# Nanobody design against a Mycobacterium intracellulare DUF222 domain-containing protein

Target sequence: MYRWRAAPGRHPRGTWHVLALHQKESNNNMSDGLGWVNVPAHWWDLMAPPPAFNVIVVAAELASEGNSDMAASIVVDARQDPRWLGIAGVRTLAGLLAGHGAHERFNQLRADLIDRAAHQHGDDIDDRVTASLEAVSMAECYERQQMGRLAELTSGSPFGPRETATVAAQLVGGIVAIAAGDDTRPIFSALRDRFGITR

Starting nanobody, numbered sequentially along the chain: EVQLLESGGGLVQPGGSLRLSCAASGRTIRHDDMAWFRQAPGKERELVSEINFFGSIIYADSVKGRFTISRDNSKNTLYLQMNSLKPEDTAVYYCNALDYPNGLSYDYWGQGTLVTVSS

Here is the predicted structure of the unmutated complex.
């Protein structure tokens, strides 16, 4: 059995980025307007800005090297719109697991996360595991184009898109580290090419 | 324009081998999910094998251990090595590329190459 994907066409990369940030990032109360519930539904149909993907890729690369705390700091301190960071994180994770075997790959990732949680303790661990499982579910919904379910997950989340982006980047880093063996550089170079990121 | 061109099909006896090629042009396939599908007369198109962005591979149960998918990025070409062929492997084989995750996905398909396994 195989799955067809509708392909509405390719959007130009990098064209969204500069005008919105320049004009609107004054010191408003950003925490009130930057949650998942504040993501316009049509943003999932748009190219995310390359700088948001770059944050995810940089954080994931650090996580792949064992530097998960530093990866989190990169996402937490990023000046990009958290809503785009969350979308970029979800899309990056989705793309790594995408394809005709995606269902099994998502299921295996969930099983691995649950197994690791069973061998760990602490309140911070519980939130990170919950956020990670949620990010995996969001990525799976996006990969399957189940946008109604994705909207339910995002609107019901106890976490914001910055937290989602953080755990998504850490998951991407972990997946790449396992897949690449000793040399992750070609995979991260390919991710940068995929997202139109220049070094 | 992206184009996928399959070759290597033909008539082969049961137990024989064939190697299919899918030459891509118009884009580098190293970033795509690539797959082989097949369609036998009167049946729906089915997945044979996939190699994703990482190089992770899946096979349909009916071909595991007999077929091997591979990709040569220097030649921009996807391969399917088919060994121990059976009459039920008779089908038109299609190359597929999926451009994901930079936004909405987009499928590319070749025109197909016929494989006939017959005594």
């Amino acid at each position: 059995m195989y799955r067809w994907r509708a392909a509405p066409g390719r959007h130009p990369r990098g064209t969204w980025h500069v005008l919105a940030l320049h004009q609107k990032e004054s010191n408003n109360n950003m925490s009130d307007g930057l949650g998942w519930v504040n993501v316009p539904a049509h943003w999932w149909d748009l190219m995310a800005p390359p700088p948001a993907f770059n944050v995810i890729v940089v954080a994931a690369e650090l996580a792949s090297e064992g530097n998960s705390d530093m990866a989190a700091s990169i996402v937490v301190d990023a000046r990009q719109d958290p809503r785009w960071l969350g979308i970029a994180g979800v899309r990056t994770l989705a793309g790594l697991l995408a394809g005709h075997g995606a269902h099994e790959r998502f299921n295996q990732l969930r099983a691995d996360l649950i197994d690791r949680a069973a061998h760990q303790h602490g309140d911070d661990i519980d939130d990170r595991v919950t956020a990670s499982l949620e990010a995996v579910s969001m990525a799976e919904c996006y990969e399957r184009q189940q946008m109604g379910r994705l909207a339910e997950l995002t609107s019901g989340s106890p976490f914001g898109p910055r937290e989602t982006a953080t755990v998504a980047a850490q998951l991407v880093g972990g997946i790449v580290a396992i897949a690449a063996g000793d040399d992750t550089r070609p995979i991260f170079s390919a991710l940068r090419d995929r997202f139109g990121i220049t070094r | 324009e992206v184009q996928l061109l399959e070759s290597g099909g033909g008539l082969v006896q049961p137990g024989g081998s064939l190697r299919l090629s899918c030459a891509a042009s118009g884009r580098t396939i190293r970033h795509d999910d690539m797959a082989w599908f097949r369609q036998a007369p009167g049946k729906e198109r089915e997945l044979v094998s996939e190699i994703n962005f990482f190089g992770s591979i899946i096979y349909a149960d009916s071909v595991k251990g007999r077929f091997t998918i591979s990709r040569d990025n220097s030649k921009n070409t996807l391969y399917l090595q088919m060994n121990s062929l059976k009459p039920e492997d008779t089908a038109v084989y299609y190359c597929n590329a999926l451009d994901y995750p930079n936004g909405l996905s987009y499928d590319y398909w070749g025109q197909g190459t016929l494989v006939t396994v017959s005594s």

All structures and binding effects described here are computed, and none has been tested by experiment.

Candidate 1. p.Ala35Glu + p.Asn102Tyr + p.Leu104Val + p.Tyr106Leu ranks worse than the starting design, which remains the current lead. In the lead, binder Asn102 in CDR3 rests against target Met47, while binder Ala35 and Leu104 only graze target His100 and Asp45, respectively. The variant has no reliable placement on the target. Added bulk at 102 or charge at 35 could be responsible, but the edits cannot be separated.

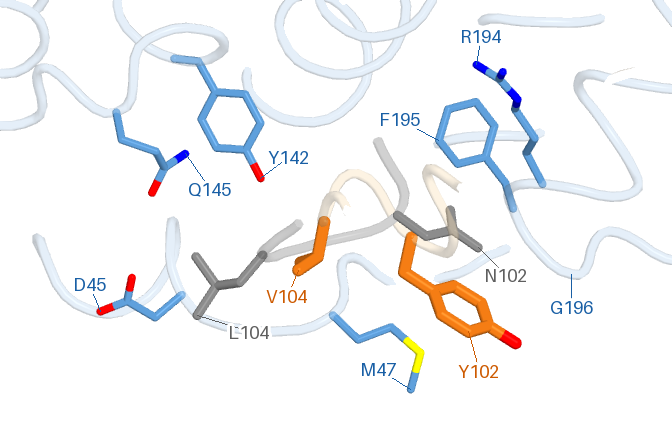
p.Asn102Tyr and p.Leu104Val with target residues including Asp45, Met47 and Tyr142; old side chains are gray, new ones orange and target residues blue. Dashes in these pictures mark polar contacts in a single prediction; only those that persist from model to model count as bonds in the text.

Candidate 2. p.His31Tyr + p.Phe53Asp is predicted to impair binding. Binder His31 in CDR1 lies against target Ala190 and Asp193, and its backbone hydrogen-bonds to target Arg194. Binder Phe53 in CDR2 sits among target Leu96, Ile187, Ala190, Leu191 and Arg194. The variant's position is uncertain, plausibly because a short, charged aspartate cannot replace a ring in this largely hydrophobic pocket.

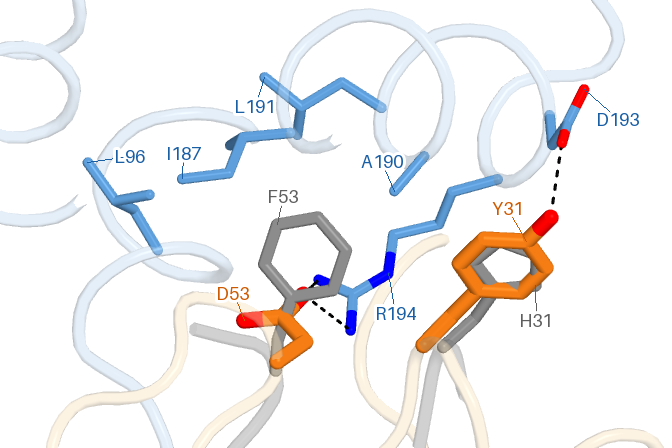
p.Phe53Asp and p.His31Tyr with target Leu96, Ile187, Ala190, Leu191, Asp193 and Arg194.

Candidate 3. With p.Phe53Tyr + p.Leu104Pro, the modelled interface deteriorates and no dependable arrangement emerges. Tyrosine keeps the ring at binder position 53 but adds a hydroxyl, which may be costly to bury beside target Leu96 and Leu191. Binder Leu104 has little contact to lose, although proline could distort CDR3.

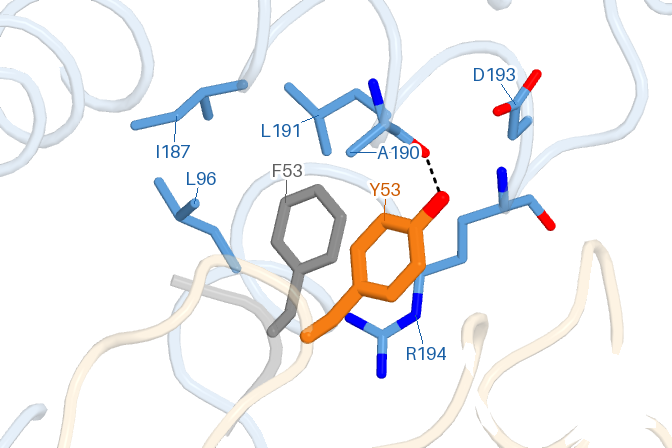
p.Phe53Tyr with target Leu96, Ile187, Ala190, Leu191, Asp193 and Arg194.

Candidate 4. p.Ile58Leu + p.Leu98Ile + p.Tyr106Arg + p.Asp107Asn ranks about level with the current lead and is not kept. Binder Leu58 in CDR2 settles against target Gly101, which isoleucine only brushed. In CDR3, Ile98 gains contact with target His100 and Asn107 grazes it, while position 106 still has no steady partner. The nanobody shifts and its Gly103 loses a backbone hydrogen bond to target Tyr142, perhaps cancelling the gains.

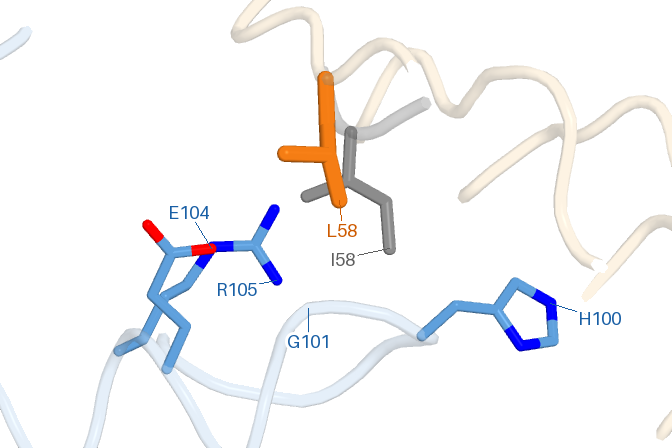
p.Ile58Leu with target His100, Gly101, Glu104 and Arg105.

Candidate 5. p.Glu50Val + p.Tyr100Leu is expected to reduce affinity. Binder Glu50 in CDR2 lies against target Gly99 and His100, hydrogen-bonds to the His100 backbone and forms a salt bridge with target Arg105. Valine can make neither polar interaction, a likely reason the variant cannot be placed with confidence. Removing the binder's Tyr100 ring from target Gly95 and Ala98 may contribute.

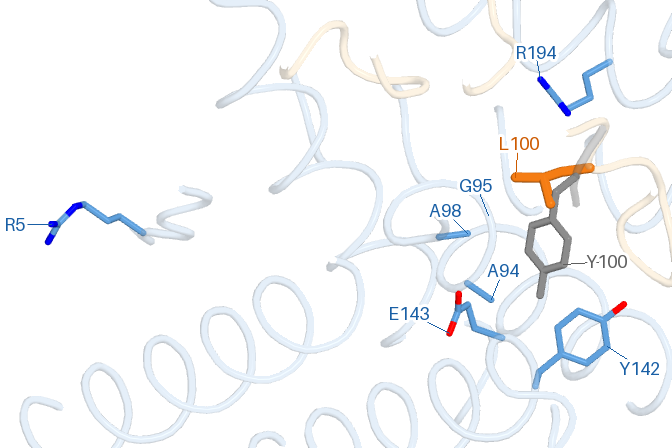
p.Tyr100Leu with target residues including Gly95, Ala98 and Arg194.

Candidate 6. p.Ile58Asp + p.Asn102Met ranks worse, with no well-defined complex. Binder Ile58 lightly touches target Gly101 and Arg105. Since leucine is accommodated there in candidate 4, this position may prefer an aliphatic side chain to an acid, despite the nearby arginine. Methionine also replaces the binder asparagine beside target Met47, so the cause is ambiguous.

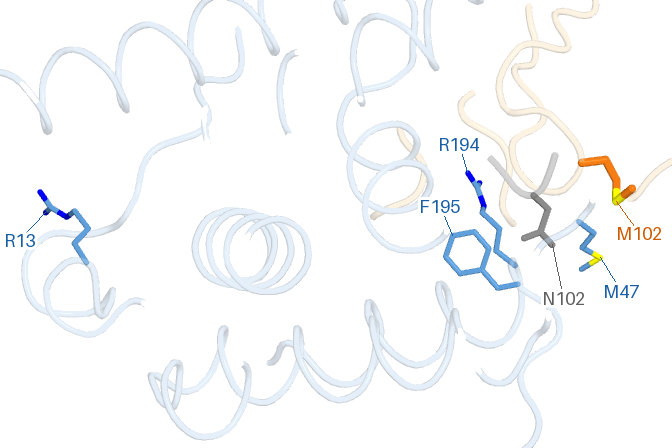
p.Asn102Met with target Arg13, Met47, Arg194 and Phe195.

Candidate 7. p.Phe54Arg + p.Leu98Lys + p.Ser105Leu + p.Tyr106Arg is predicted to impair binding and leaves the docking uncertain. Binder Phe54 in CDR2 nestles among target Leu96, Ile175, Ala179 and Ile187, whereas the edited CDR3 positions have no steady contacts in the lead. Burying arginine's charge among those hydrophobic side chains is the most plausible cause.

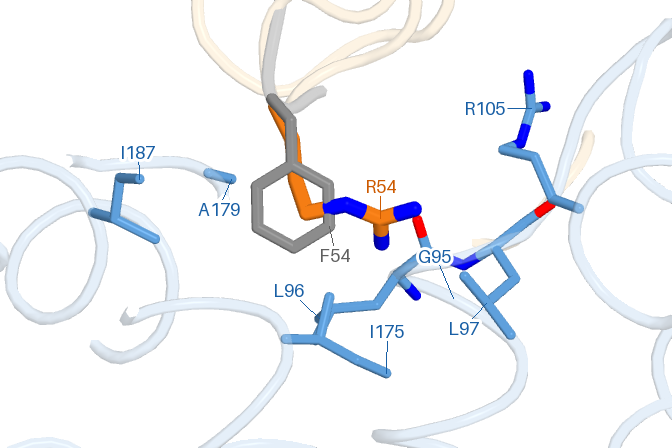
p.Phe54Arg, laid onto the earlier design's pose, with target residues including Leu96, Ile175, Ala179 and Ile187.

Candidate 8. p.Asp32Gly + p.Pro101Arg is predicted to improve binding and becomes the current lead. Binder position 32 in CDR1 has no steady contact before or after, and Arg101 in CDR3 gives up proline's faint contact with target Arg194. The nanobody instead repositions: its Asn52 now meets target Arg105, and its Ser56 hydrogen-bonds to that arginine through both backbone and side chain. Binder His31 and Gly103 lose their backbone bonds to target Arg194 and Tyr142, respectively, and binder Tyr100 leaves target Ala98. The benefit seems indirect, perhaps arising from altered loop flexibility.

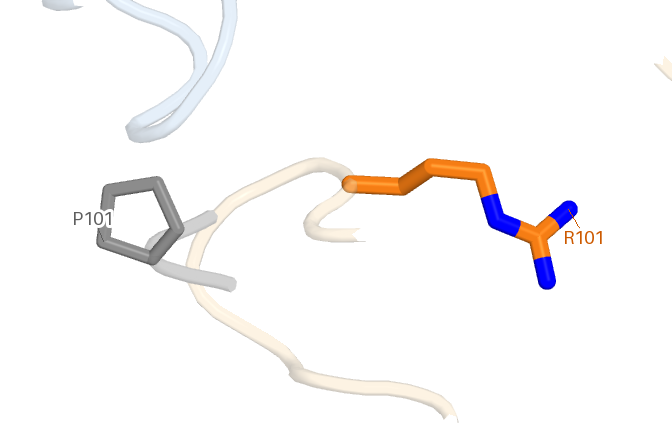
p.Pro101Arg, with the old binder laid onto the new pose and no target residue close enough to draw.

Candidate 9. The modelled interface deteriorates with p.Arg30Glu + p.His31Phe + p.Leu98Lys + p.Asn102Gly. In the current lead, binder Arg30 forms a salt bridge with target Asp193, while binder His31 hydrogen-bonds to the same aspartate and leans on target Ala190. Neither replacement holds a steady contact. Binder Lys98 only skims target His100, where leucine sat firmly, and Gly102 remains peripheral. Losing both CDR1 links to target Asp193 at once may explain the decline.

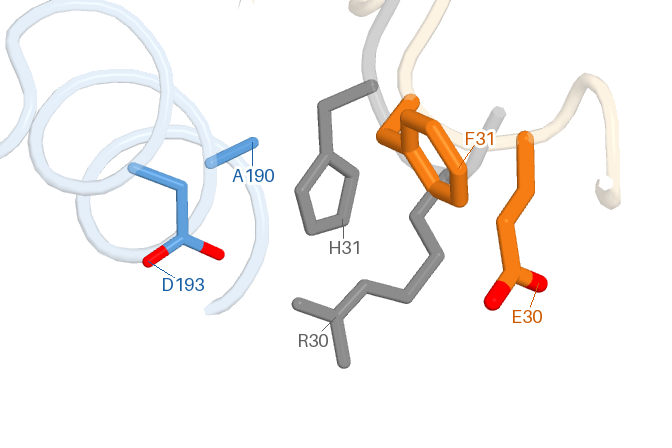
p.His31Phe and p.Arg30Glu with target Ala190 and Asp193.

Candidate 10. p.Ser56His + p.Tyr106Ser ranks far worse, and the complex is no longer reliably predicted. Binder Tyr106 has no steady partner, so suspicion falls on Ser56. Its small hydroxyl side chain and its backbone both bond to target Arg105, a close arrangement that a bulkier histidine probably disrupts.

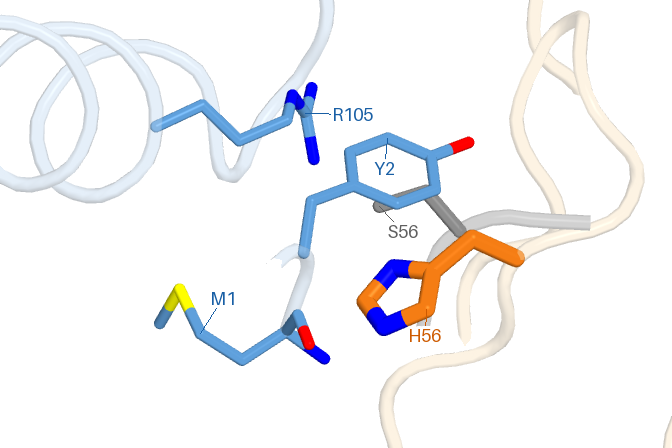
p.Ser56His with target Met1, Tyr2 and Arg105.

Candidate 11. p.Phe53Tyr + p.Asn102Met is expected to reduce affinity sharply. Binder Phe53 lies against target Leu96, Ala190, Leu191 and Arg194 in the lead, while binder Asn102 only brushes target Phe195 and Gly196. As in candidate 3, the tyrosine variant has no clear docking position, consistent with a pocket that disfavors the hydroxyl. However, Met102 also appears in candidate 6 and may share the blame.

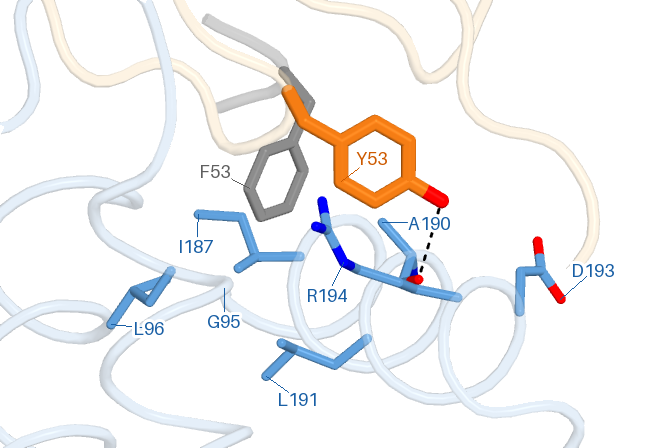
p.Phe53Tyr with target residues including Leu96, Ala190, Leu191 and Arg194.

Candidate 12. p.Asn96Arg + p.Ser105Asp is predicted to impair binding severely, leaving the nanobody's placement unresolved. Binder Asn96, at the base of CDR3, hydrogen-bonds to target His100, whereas binder Ser105 makes no steady contact. A long, charged arginine probably cannot reproduce the compact amide's bond and may crowd the histidine.

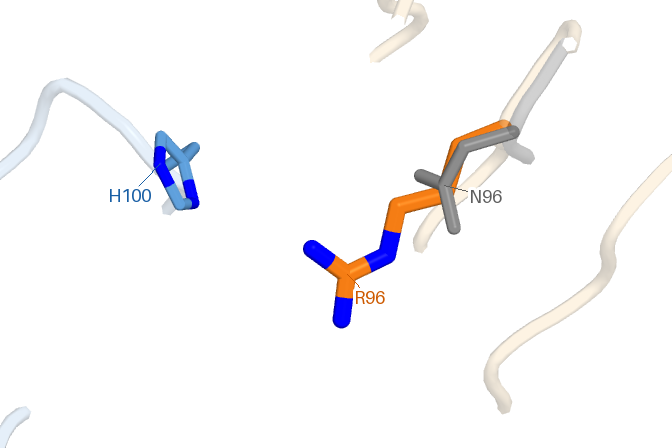
p.Asn96Arg with target His100.

Candidate 13. With p.Leu98Phe + p.Asp107Pro, the modelled interface deteriorates greatly and no trustworthy orientation remains. Binder Leu98 rests on target His100, and binder Asp107 just reaches it. A larger ring could overfill the space around that histidine, or proline could deform the base of CDR3.

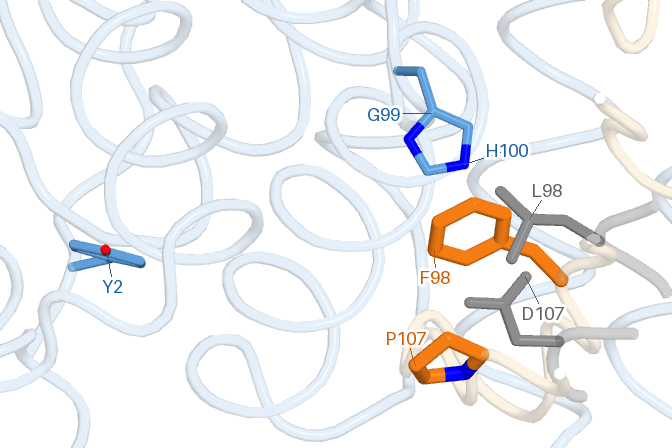
p.Leu98Phe and p.Asp107Pro with target Tyr2, Gly99 and His100.

Candidate 14. p.His31Phe + p.Tyr106Met ranks far worse and gives no convincing complex. Phenylalanine cannot supply the hydrogen bond that binder His31 makes to target Asp193, while binder Tyr106 has no steady contact to lose. Together with candidates 2 and 9, this suggests that the site beside target Ala190 suits histidine better than a larger aromatic ring.

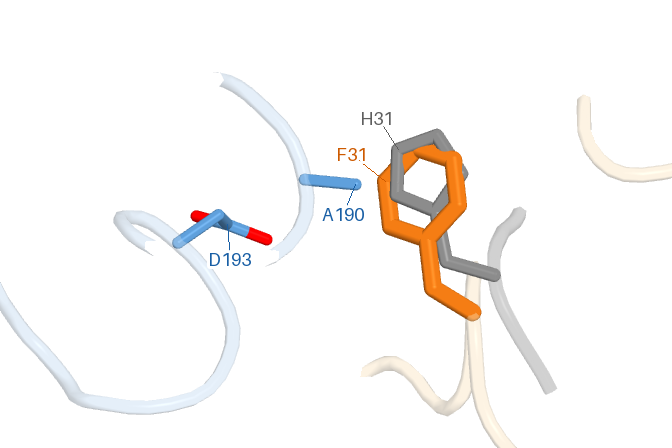
p.His31Phe with target Ala190 and Asp193.

Candidate 15. p.Arg30Glu + p.Asn52Leu + p.Leu98Ala + p.Leu104Lys is expected to enhance affinity and becomes the current lead. Binder Leu52 in CDR2 keeps asparagine's contact with target Arg105 and may better suit that side chain's aliphatic stem. Binder Glu50 gains a backbone hydrogen bond to the same arginine, His31 reaches target Pro186, and Phe53 trades target Leu191 for Ile187. Binder Glu30, Ala98 and Lys104 have no steady contacts, so the salt bridge to target Asp193 and leucine's contact with target His100 both appear dispensable here. No single edit can be credited.

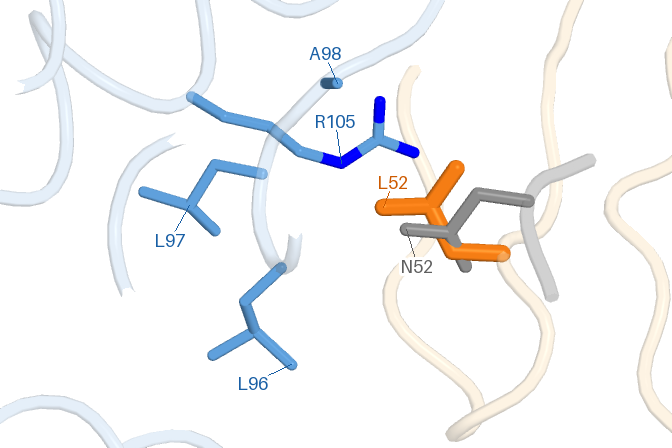
p.Asn52Leu with target Leu96, Leu97, Ala98 and Arg105.

Candidate 16. p.Phe53Leu + p.Ser56Pro is predicted to impair binding heavily, and the docking becomes indeterminate. Leucine is hydrophobic but may fill the space between target Leu96, Ile187, Ala190 and Arg194 less well than binder Phe53 does. Proline removes the hydroxyl with which binder Ser56 bonds to target Arg105 and constrains the backbone that shares in that grip.

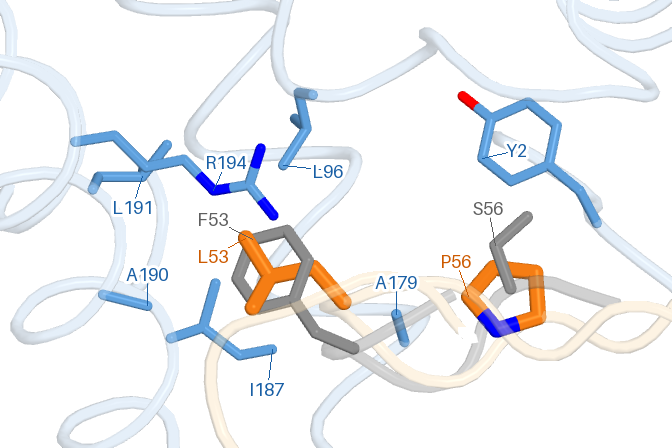
p.Phe53Leu and p.Ser56Pro with target residues including Leu96, Ile187, Ala190 and Arg194.

Candidate 17. The modelled interface improves with p.Ile29Val + p.Gly32Asp, which becomes the current lead. Neither CDR1 position holds a steady contact before or after. Elsewhere, binder Phe53 regains target Leu191, and binder Asn102 and Gly103 form backbone-to-backbone hydrogen bonds with target Arg194. In exchange, binder His31 leaves target Pro186, Tyr100 loses a hydrogen bond to target Arg194, and Gly103 releases the backbone of target Asp193. The contacts do not show how the edits cause this, but the return of Asp32 indicates that the glycine from candidate 8 is not needed in this setting.

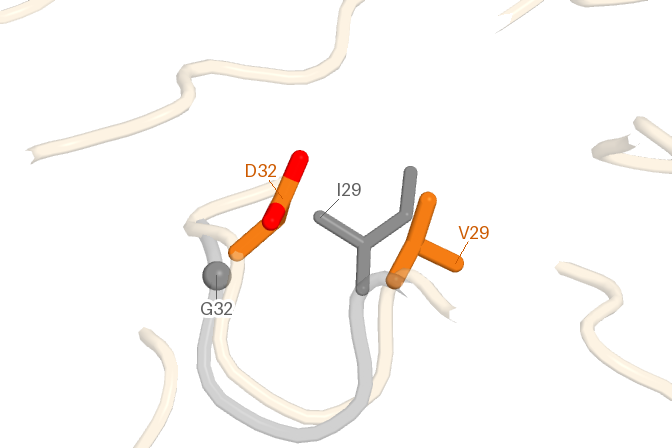
p.Ile29Val and p.Gly32Asp, with no target residue close enough to draw.

Candidate 18. p.Ile51Tyr + p.Phe54His + p.Gly55Leu + p.Tyr100Phe ranks far worse, with no dependable placement. Binder Phe54 is surrounded by target Leu96, Ile175, Val176, Ala179 and Ile187, where a polar histidine is likely a poor match, as arginine seems to be in candidate 7. Binder Ile51 and Gly55 only graze target Arg105 and Ala179, respectively, but added bulk could distort CDR2. Binder Tyr100, which lies against target Arg194, also loses its hydroxyl.

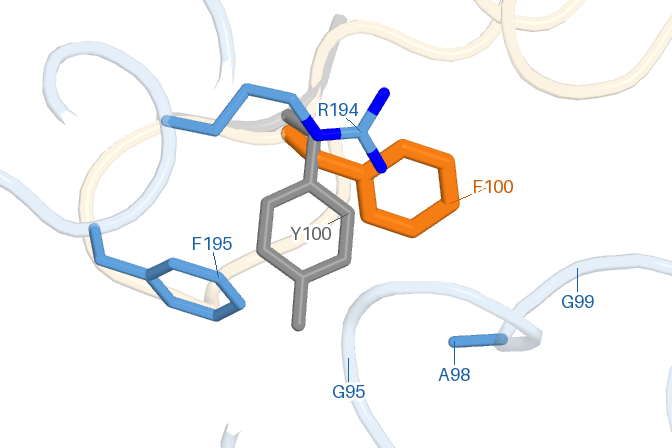
p.Tyr100Phe, laid onto the earlier design's pose, with target residues including Gly95, Ala98 and Arg194.

Candidate 17 is the best design overall, ranking far better than the start with a confidently predicted interface. It carries p.Ile29Val + p.Arg30Glu + p.Asn52Leu + p.Leu98Ala + p.Pro101Arg + p.Leu104Lys.

Final nanobody sequence: EVQLLESGGGLVQPGGSLRLSCAASGRTVEHDDMAWFRQAPGKERELVSEILFFGSIIYADSVKGRFTISRDNSKNTLYLQMNSLKPEDTAVYYCNAADYRNGKSYDYWGQGTLVTVSS

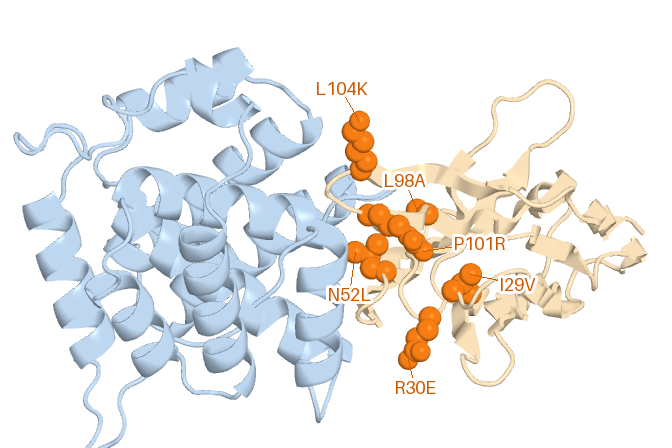
The whole final complex, with the target pale blue, the binder pale orange and side chains that differ from the start as orange spheres.

The predictions favor phenylalanine at binder positions 53 and 54, filling the hydrophobic surface formed by target Leu96, Ile175, Val176, Ala179, Ile187, Ala190 and Leu191. At target Arg105, they favor an acidic Glu50 for the salt bridge, a small hydrogen-bonding Ser56, and aliphatic side chains at 52 and 58. Target His100 is held by binder framework residues Phe37 and Leu47 and by hydrogen bonds from Glu50, Asn96 and Asp107. Target Arg194 takes a salt bridge from binder Asp33, contact with the Tyr100 ring, and backbone bonds from Asn102 and Gly103, while binder His31 fits beside target Ala190.

The predictions argue against charge or added polarity at binder positions 53 and 54, a smaller side chain at 53, loss of the acid at 50, larger aromatics at 31, added bulk at 56 or 96, and proline at 56. Because every candidate combines edits, these preferences are inferences. The predicted gains come with the central contact residues intact, mostly from edits at positions with no steady target contact of their own.